# Nanobody mutations against an Acidobacteriota polyhydroxyalkanoic acid system protein

Target: MRGATGTGPVVGLRRMSTLTIEVPTIKGMDDLRETLDAALHEEFPGGMLKWRWEGDVIELWGPGAKGRILREEGQLVGRADLGPPASLMRPVIEKKMTRVLQKVAV

Starting nanobody, numbered sequentially: QVQLQESGGGLVQTGGSLRLSCKASGRTSSIYGMAWSRQAPGKQREFVASIIFGDGITYYSGSVKGRFTVSRDNAKETVYLQMNDLKPEDSAVYYCAAAVRVLVGGRPKLKLYWGRGTQVTVSS

The two are predicted to dock like this:
Amino acid sequence: MRGATGTGPVVGLRRMSTLTIEVPTIKGMDDLRETLDAALHEEFPGGMLKWRWEGDVIELWGPGAKGRILREEGQLVGRADLGPPASLMRPVIEKKMTRVLQKVAV
Amino acid sequence: QVQLQESGGGLVQTGGSLRLSCKASGRTSSIYGMAWSRQAPGKQREFVASIIFGDGITYYSGSVKGRFTVSRDNAKETVYLQMNDLKPEDSAVYYCAAAVRVLVGGRPKLKLYWGRGTQVTVSS
């Protein structure tokens, strides 16, 4: 957390990291539901990430993270805001979520 | 970089069967998985079935589950769609698609390639 303590221009003012992952898919949301829960469980087994279906959107949350997965114009899209501690793990989270979305999108 | 050619379409009676084939050529080692979709006149293209190349796992839309089977011949770079118990609502142009691994700015992404399609017509 590098809030108001620094004299740097904008670095100390940003606490959140935005993550967006887009994967092309030919599947509709009914077809995606079949596999998406299983893929999330496989990649995030420790119980730190939780999710809930809200209609055709998945709301996701964990320590320092909130996001959603939805279908937009032929894309499966994951969007999240990551703060500490999740922001410290952004590369790992991005890699794991990319694997989830790519696996279910085909 | 990947070209797809479908074959095996035709005219069949309700209750009959057809087997579609899709041959991939080009940089086929980068294929993550292949899929079938279909489009009837005046309708959106819809997912039918897919197979992931790494683990062989298959997926089916609800409208075809139990009637259609997707499979792969690893040696021939070909996927098949076995269609049994065909119904008039299965009539469509069937398209093969390949999801190919690419790097964009050093990041792994998937790109879709499409075949030209093959017509399936199921008569009453």
């Amino acid at each position: 957390m590098r809030g108001a303590t620094g004299t740097g221009p904008v670095v100390g003012l940003r606490r959140m990291s935005t993550l967006t992952i887009e994967v092309p898919t030919i599947k509709g949301m009914d077809d995606l539901r079949e596999t998406l829960d299983a893929a999330l469980h496989e990649e995030f087994p420790g119980g730190m990430l939780k999710w809930r279906w809200e209609g055709d959107v998945i709301e996701l949350w964990g320590p320092g993270a909130k996001g959603r997965i939805l279908r937009e114009e032929g894309q499966l899209v994951g969007r999240a805001d990551l703060g500490p501690p999740a922001s410290l793990m952004r590369p790992v989270i991005e890699k794991k979520m990319t694997r989830v979305l790519q696996k279910v999108a085909v | 970089q990947v070209q797809l050619q479908e074959s095996g379409g035709g005219l069949v009676q309700t209750g009959g069967s057809l087997r579609l084939s899709c041959k991939a050529s080009g940089r086929t080692s980068s294929i993550y998985g292949m899929a079938w979709s279909r489009q009837a006149p005046g309708k959106q293209r819809e997912f039918v079935a897919s197979i992931i190349f790494g683990d062989g796992i298959t997926y089916y839309s609800g409208s075809v589950k139990g009637r259609f089977t997707v499979s792969r011949d690893n040696a021939k770079e070909t996927v098949y769609l076995q269609m049994n118990d065909l119904k008039p609502e299965d009539s469509a142009v069937y398209y093969c698609a390949a999801a190919v691994r690419v790097l964009v700015g050093g990041r792994p992404k998937l790109k879709l390639y499409w075949g030209r399609g093959t017509q399936v017509t199921v008569s009453s």

All structures and outcomes here come from computation, with no affinity measured.

## CDR2 and CDR3 around the target's Q102 and K103

The first variant makes F53→Y, I57→T and P108→T in the nanobody. Neither CDR2 residue has a steady contact, while P108 in CDR3 hydrogen-bonds through its backbone to target Q102. Predicted binding improves greatly, and this variant becomes the template, the best design so far, on which further mutations are made. Y53 stays free and T108 only grazes Q102, but target K103 gains packing from T57, a salt bridge from D55 and a hydrogen bond from Y32 to its backbone. That cluster probably explains the gain, though no single mutation can be credited.

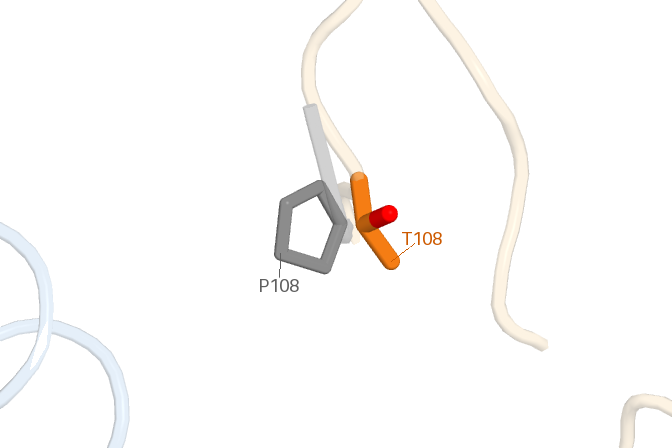
P108→T, with no target residue close enough to draw; close-ups show old side chains in gray, new ones in orange and the target in blue. Each close-up shows one of several predicted models, with close polar atoms joined by dashes; a bond that most other predictions lack is treated as absent in the text.

Next come Y32→K, T58→R and L112→I. Y32 in CDR1 lies against target Q102, K103 and V106, T58 has no steady partner, and L112 rests on target P24. The mutant should bind far less avidly than the template. No reliable complex emerges, perhaps because lysine removes an aromatic surface and brings positive charge toward K103.

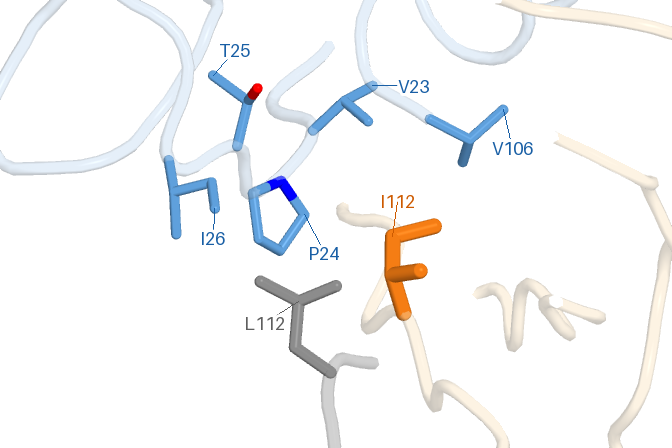
L112→I beside target P24, I26 and V106.

I52→S, R107→S and L112→V alter contacts with target V106, E94 and P24, respectively; R107 forms a salt bridge with E94 but also lies near target R90. Put simply, the binder is expected to stick far less tightly. Its placement is uncertain, plausibly because it sheds both an ion pair and hydrophobic surface.

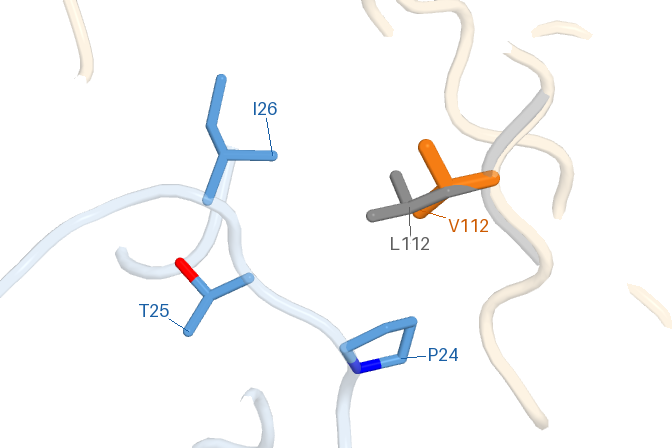
L112→V beside target P24, T25 and I26.

Y53→F, T57→A and K111→R include only one residue with a steady contact, T57 on target K103. Predicted binding holds, and the template stays. None of the new residues engages the target, and S50 stops packing on target V106. T57's contact therefore seems dispensable.

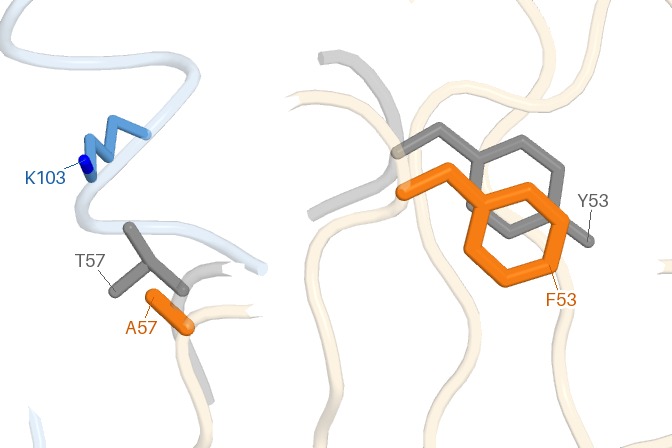
T57→A and Y53→F with target K103.

## The surface around the target's V106

G33→V, A35→K and S50→Y change three small residues. G33 and A35 brush target V106 and I26, respectively, while S50 packs against V106 and hydrogen-bonds to its backbone. This mutant should bind much less avidly. The model cannot place it with confidence, suggesting too little room for the added bulk or charge.

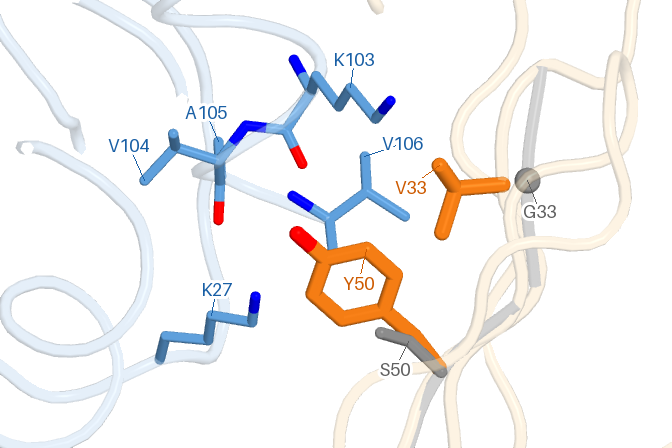
S50→Y and G33→V near target K27, K103 and V106.

M34→V, A35→V and Y59→H replace light touches on target V106 and I26, and packing on target T35, respectively. The binder is predicted to stick more tightly, and all three mutations enter the template. V34 has no steady contact, but V35 packs on V106, while H59 keeps T35 and hydrogen-bonds to target K27 and the V106 backbone. S50 and I52 stop packing on V106, and L110 leaves target P24. Valine may fill space that alanine left empty, while histidine's ring nitrogens offer polar contacts.

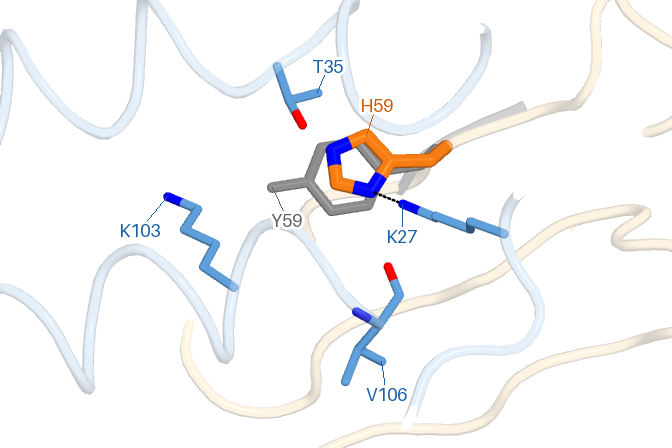
Y59→H among target K27, T35, K103 and V106.

## Contacts from the target's P24 to E94

R107→N, L110→V and L112→A shorten the CDR3 side chains that meet target E94, Q102 and P24, respectively. Modelled binding worsens sharply. No dependable binding geometry is found; the loop probably needs the reach or charge it has given up.

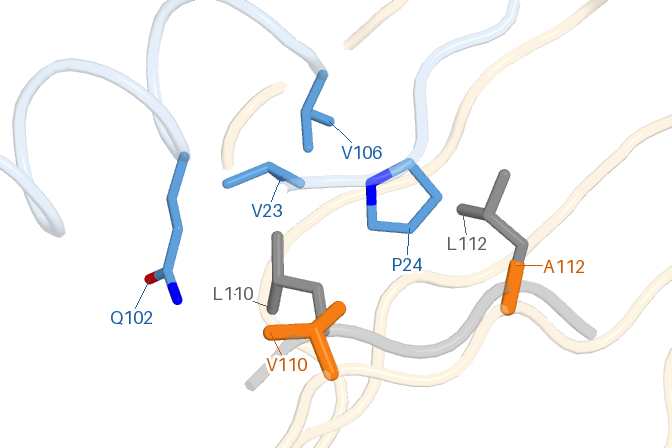
L110→V and L112→A near target P24, Q102 and V106.

Y32→K returns alongside H59→Y and K109→V. Y32 covers target Q102, K103 and V106, H59 bonds to target K27 and V106, and K109 skims Q102. The mutant should bind far less avidly than the template. It has no convincing placement, and as the second such result with K32, it casts suspicion on losing the tyrosine.

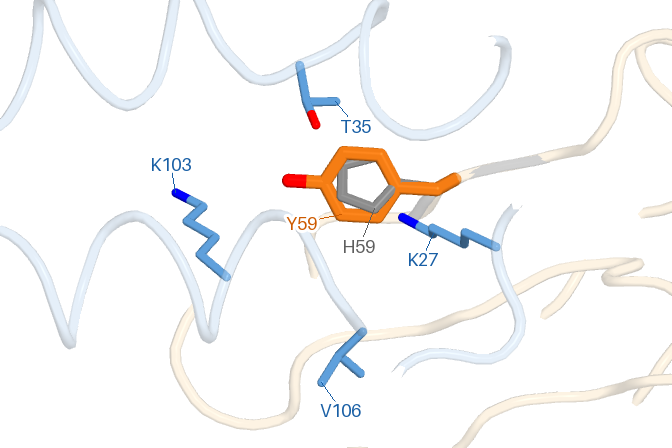
H59→Y near target K27, T35 and V106.

S29→F changes a CDR1 residue with no steady partner, H59→Y replaces the histidine bonded to target K27 and V106, and T108→P alters a residue whose backbone bonds to target Q102. In short, the binder should stick about as before, so the template is retained. F29 stays free, Y59 keeps only target T35, P108 grazes target T98 and Q102, and I52 shifts from target K103 to V106. The lost hydrogen bonds appear inessential, which indirectly favors V35 as a source of the earlier gain.

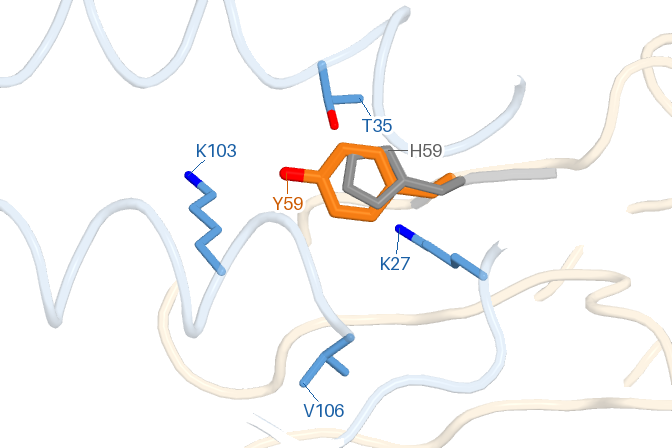
H59→Y with target K27, T35, K103 and V106.

S50→V, H59→L and L110→I affect both hydrogen bonds to target V106's backbone, the bond to target K27 and packing on target Q102. Predicted binding worsens greatly, with no trustworthy complex. Aliphatic side chains at 50 and 59 may leave the V106 backbone without a polar partner.

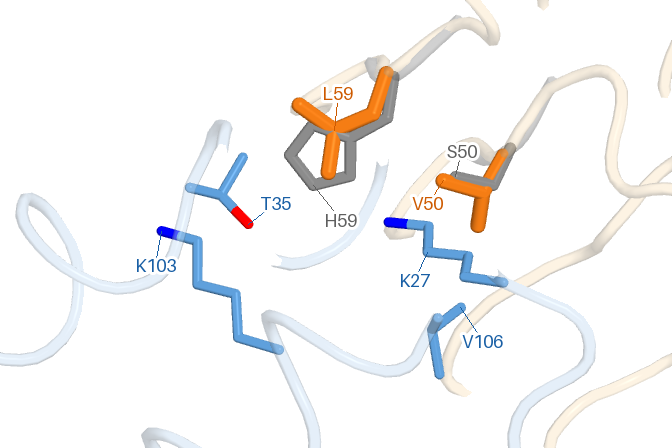
H59→L and S50→V near target K27, T35 and V106.

## CDR1 and CDR3 along the target's Q102 to V106

In V35→Y, K109→N and L110→Q, the old valine packs on target V106, while the lysine brushes and the leucine presses on target Q102. The mutant should bind much less avidly. Yet Y35 hydrogen-bonds to target T25 and the backbones of P24 and A105, and packs on I26, A105 and V106. Q110 meets target V23, P24 and Q102, and N109 grazes target E22. Meanwhile Y32 and T57 lose their bond and packing, respectively, with target K103, and H59 loses target K27. The large ring may gain its contacts by displacing a better arrangement.

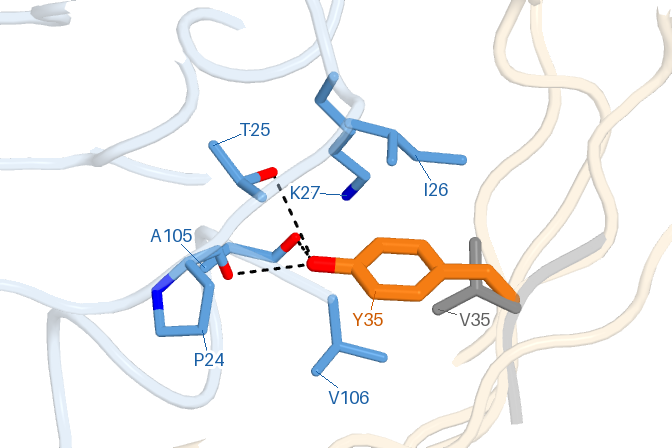
V35→Y among target P24, T25, I26, A105 and V106.

G33→Y, S50→N and T108→I replace a glancing contact and a hydrogen bond at target V106, and alter the residue bonded to target Q102. Put simply, expected binding is far less tight. The complex is unresolved, and crowding around V106 is a plausible cause.

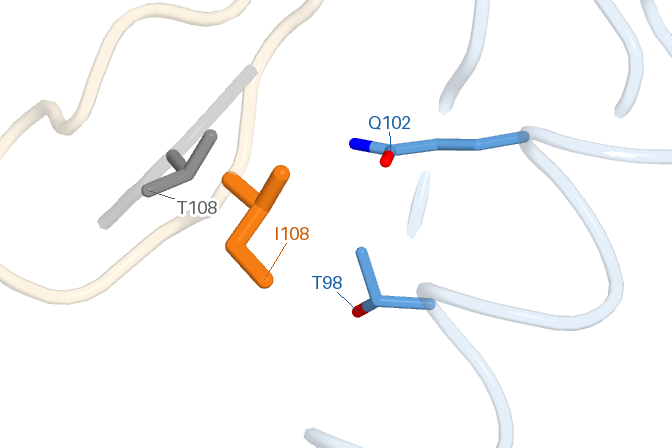
T108→I near target T98 and Q102.

G33→P, L110→A and L112→I change residues touching target V106, Q102 and P24, respectively. Computed binding falls steeply, leaving no credible placement. Proline may distort CDR1, while the CDR3 mutations shrink or reshape its packing surface.

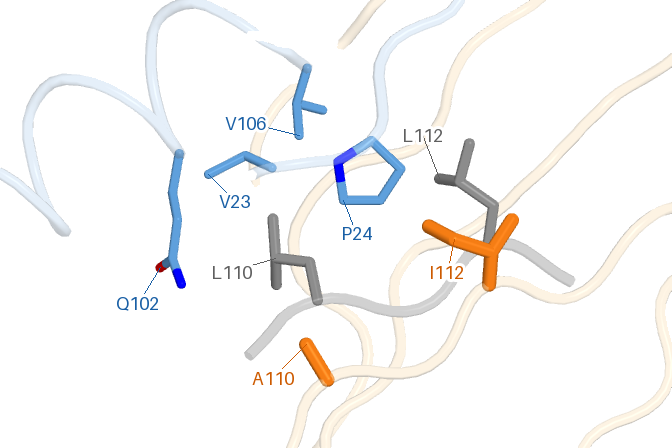
L110→A and L112→I near target V23, P24 and Q102.

Y32→T, V35→I and D55→N alter the ring over target Q102, K103 and V106, the valine on V106 and the salt bridge to K103. This mutant should bind far less avidly. Its position is uncertain, probably because K103 loses both an aromatic neighbor and a countercharge.

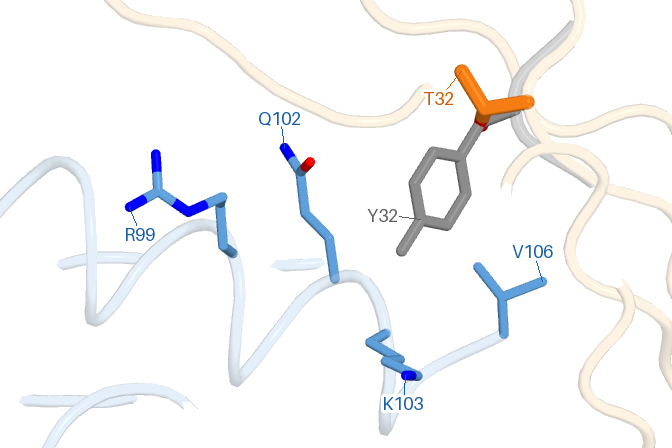
Y32→T near target Q102, K103 and V106.

## The patch spanning the target's P24, K27 and K103

T57→W, H59→V and L112→Y replace residues that meet target K103, K27 and P24, respectively, with H59 also reaching target T35 and V106. The binder is predicted to stick much less tightly. It adopts a different pose, with W57 on target K66, G67, R68, A80 and D81, V59 brushing T18 and Y112 on E72. The larger rings may not fit the original site.

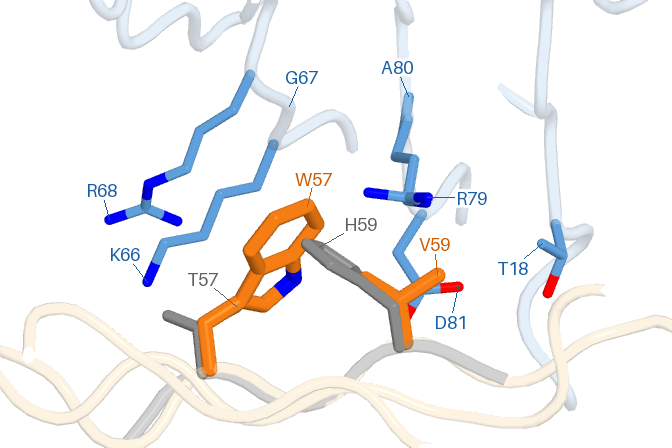
T57→W and H59→V with target T18, K66, R68 and D81.

G33→W, V35→N and H59→Y change three neighbors of target V106: a light touch, a packing contact and a hydrogen bond. Predicted binding worsens markedly, and no firm pose results. Since Y59 is tolerated in another variant, bulk at 33 or polarity at 35 is the likelier cause.

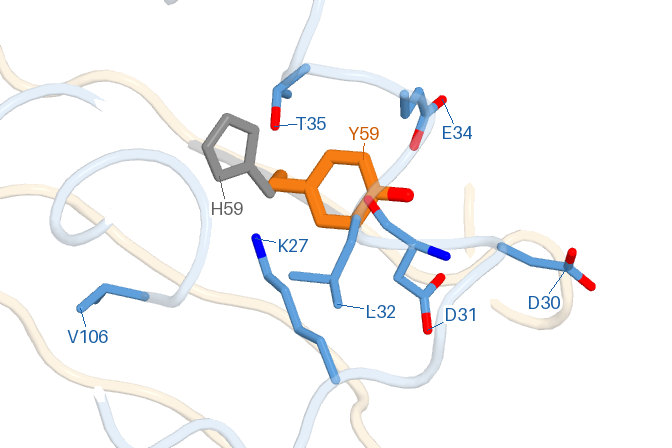
H59→Y near target K27, D31, T35 and V106.

## The nanobody's Y32 and its neighbors on the target

Y32→Q, T108→A and L110→M all affect contacts with target Q102, and Y32 also holds target K103 and V106. The mutant should bind far less avidly than the template. The model settles on no clear complex; glutamine can hydrogen-bond but presumably cannot replace the ring's broad surface.

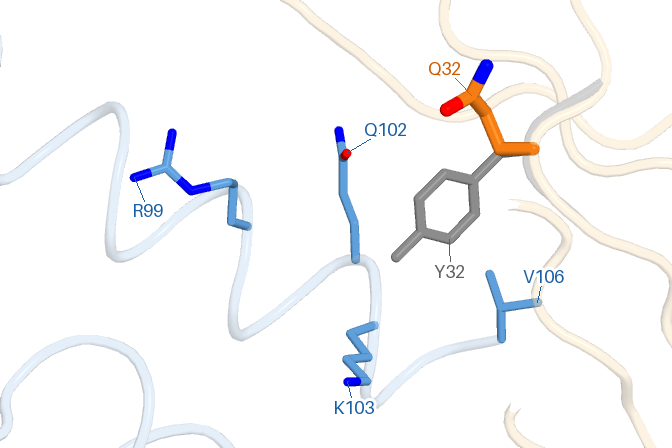
Y32→Q near target R99, Q102, K103 and V106.

Y32→N, A99→K and L110→F replace that same tyrosine, a CDR3 alanine against target V106 and the leucine on target Q102. In plain terms, the binder is expected to stick far less tightly. Its placement is unreliable, and a charged lysine beside V106 may compound the loss of the ring.

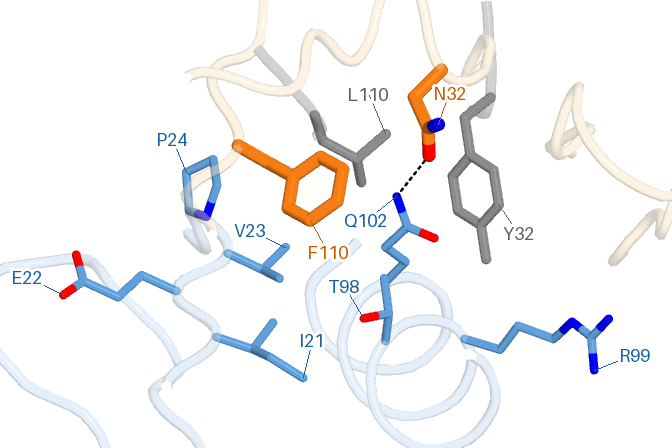
L110→F and Y32→N near target P24, T98, R99 and Q102.

Y32→D, I52→L and L112→A alter two residues packed on target K103 and one on target P24. Modelled binding worsens greatly, without a dependable pose. Aspartate could complement K103's charge, but that apparently cannot offset the packing lost in this combination.

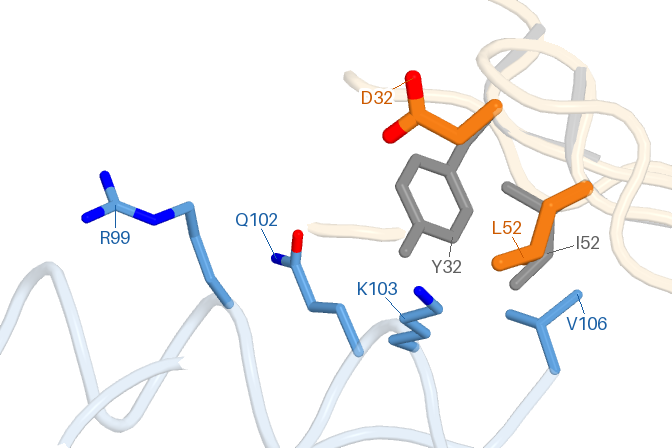
Y32→D and I52→L near target Q102, K103 and V106.

## What the target wants

The best design carries M34→V, A35→V, F53→Y, I57→T, Y59→H and P108→T. It has a confidently modelled interface and is predicted to bind far better than the start.

Final nanobody: QVQLQESGGGLVQTGGSLRLSCKASGRTSSIYGVVWSRQAPGKQREFVASIIYGDGTTHYSGSVKGRFTVSRDNAKETVYLQMNDLKPEDSAVYYCAAAVRVLVGGRTKLKLYWGRGTQVTVSS

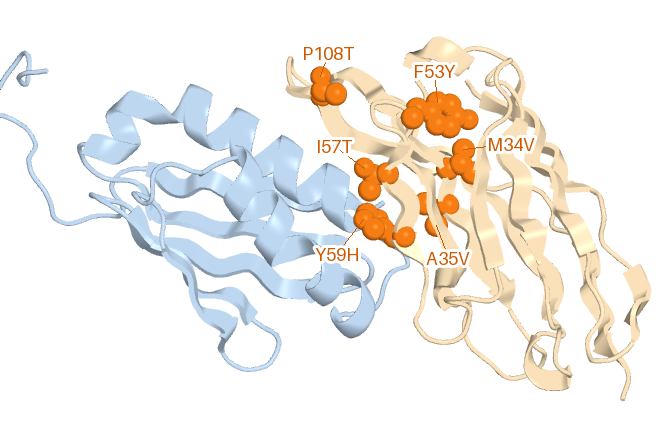
The whole final complex, with the target pale blue, the binder pale orange and side chains that differ from the start as orange spheres.

The predictions favor a close fit around target V106, using the nanobody's glycine at 33, valine at 35, alanine at 99 and a small hydrogen-bonding serine at 50. At target K103 they favor aromatic Y32, hydrophobic I52 and acidic D55. In CDR3 they favor positive R107 opposite target E94 and leucines at 110 and 112 on target Q102 and P24. Framework contacts remain untested: F47 on target I26, K27 and D31, R45 on I26, and K65 paired with target E34.

There appears to be latitude at nanobody positions 29, 53 and 111, and for threonine or alanine at 57, histidine or tyrosine at 59, and threonine or proline at 108. The predictions argue against replacing Y32, crowding target V106 with large or charged side chains, and trimming CDR3's contacts. Because every variant changes three residues together, each single-position preference remains an inference.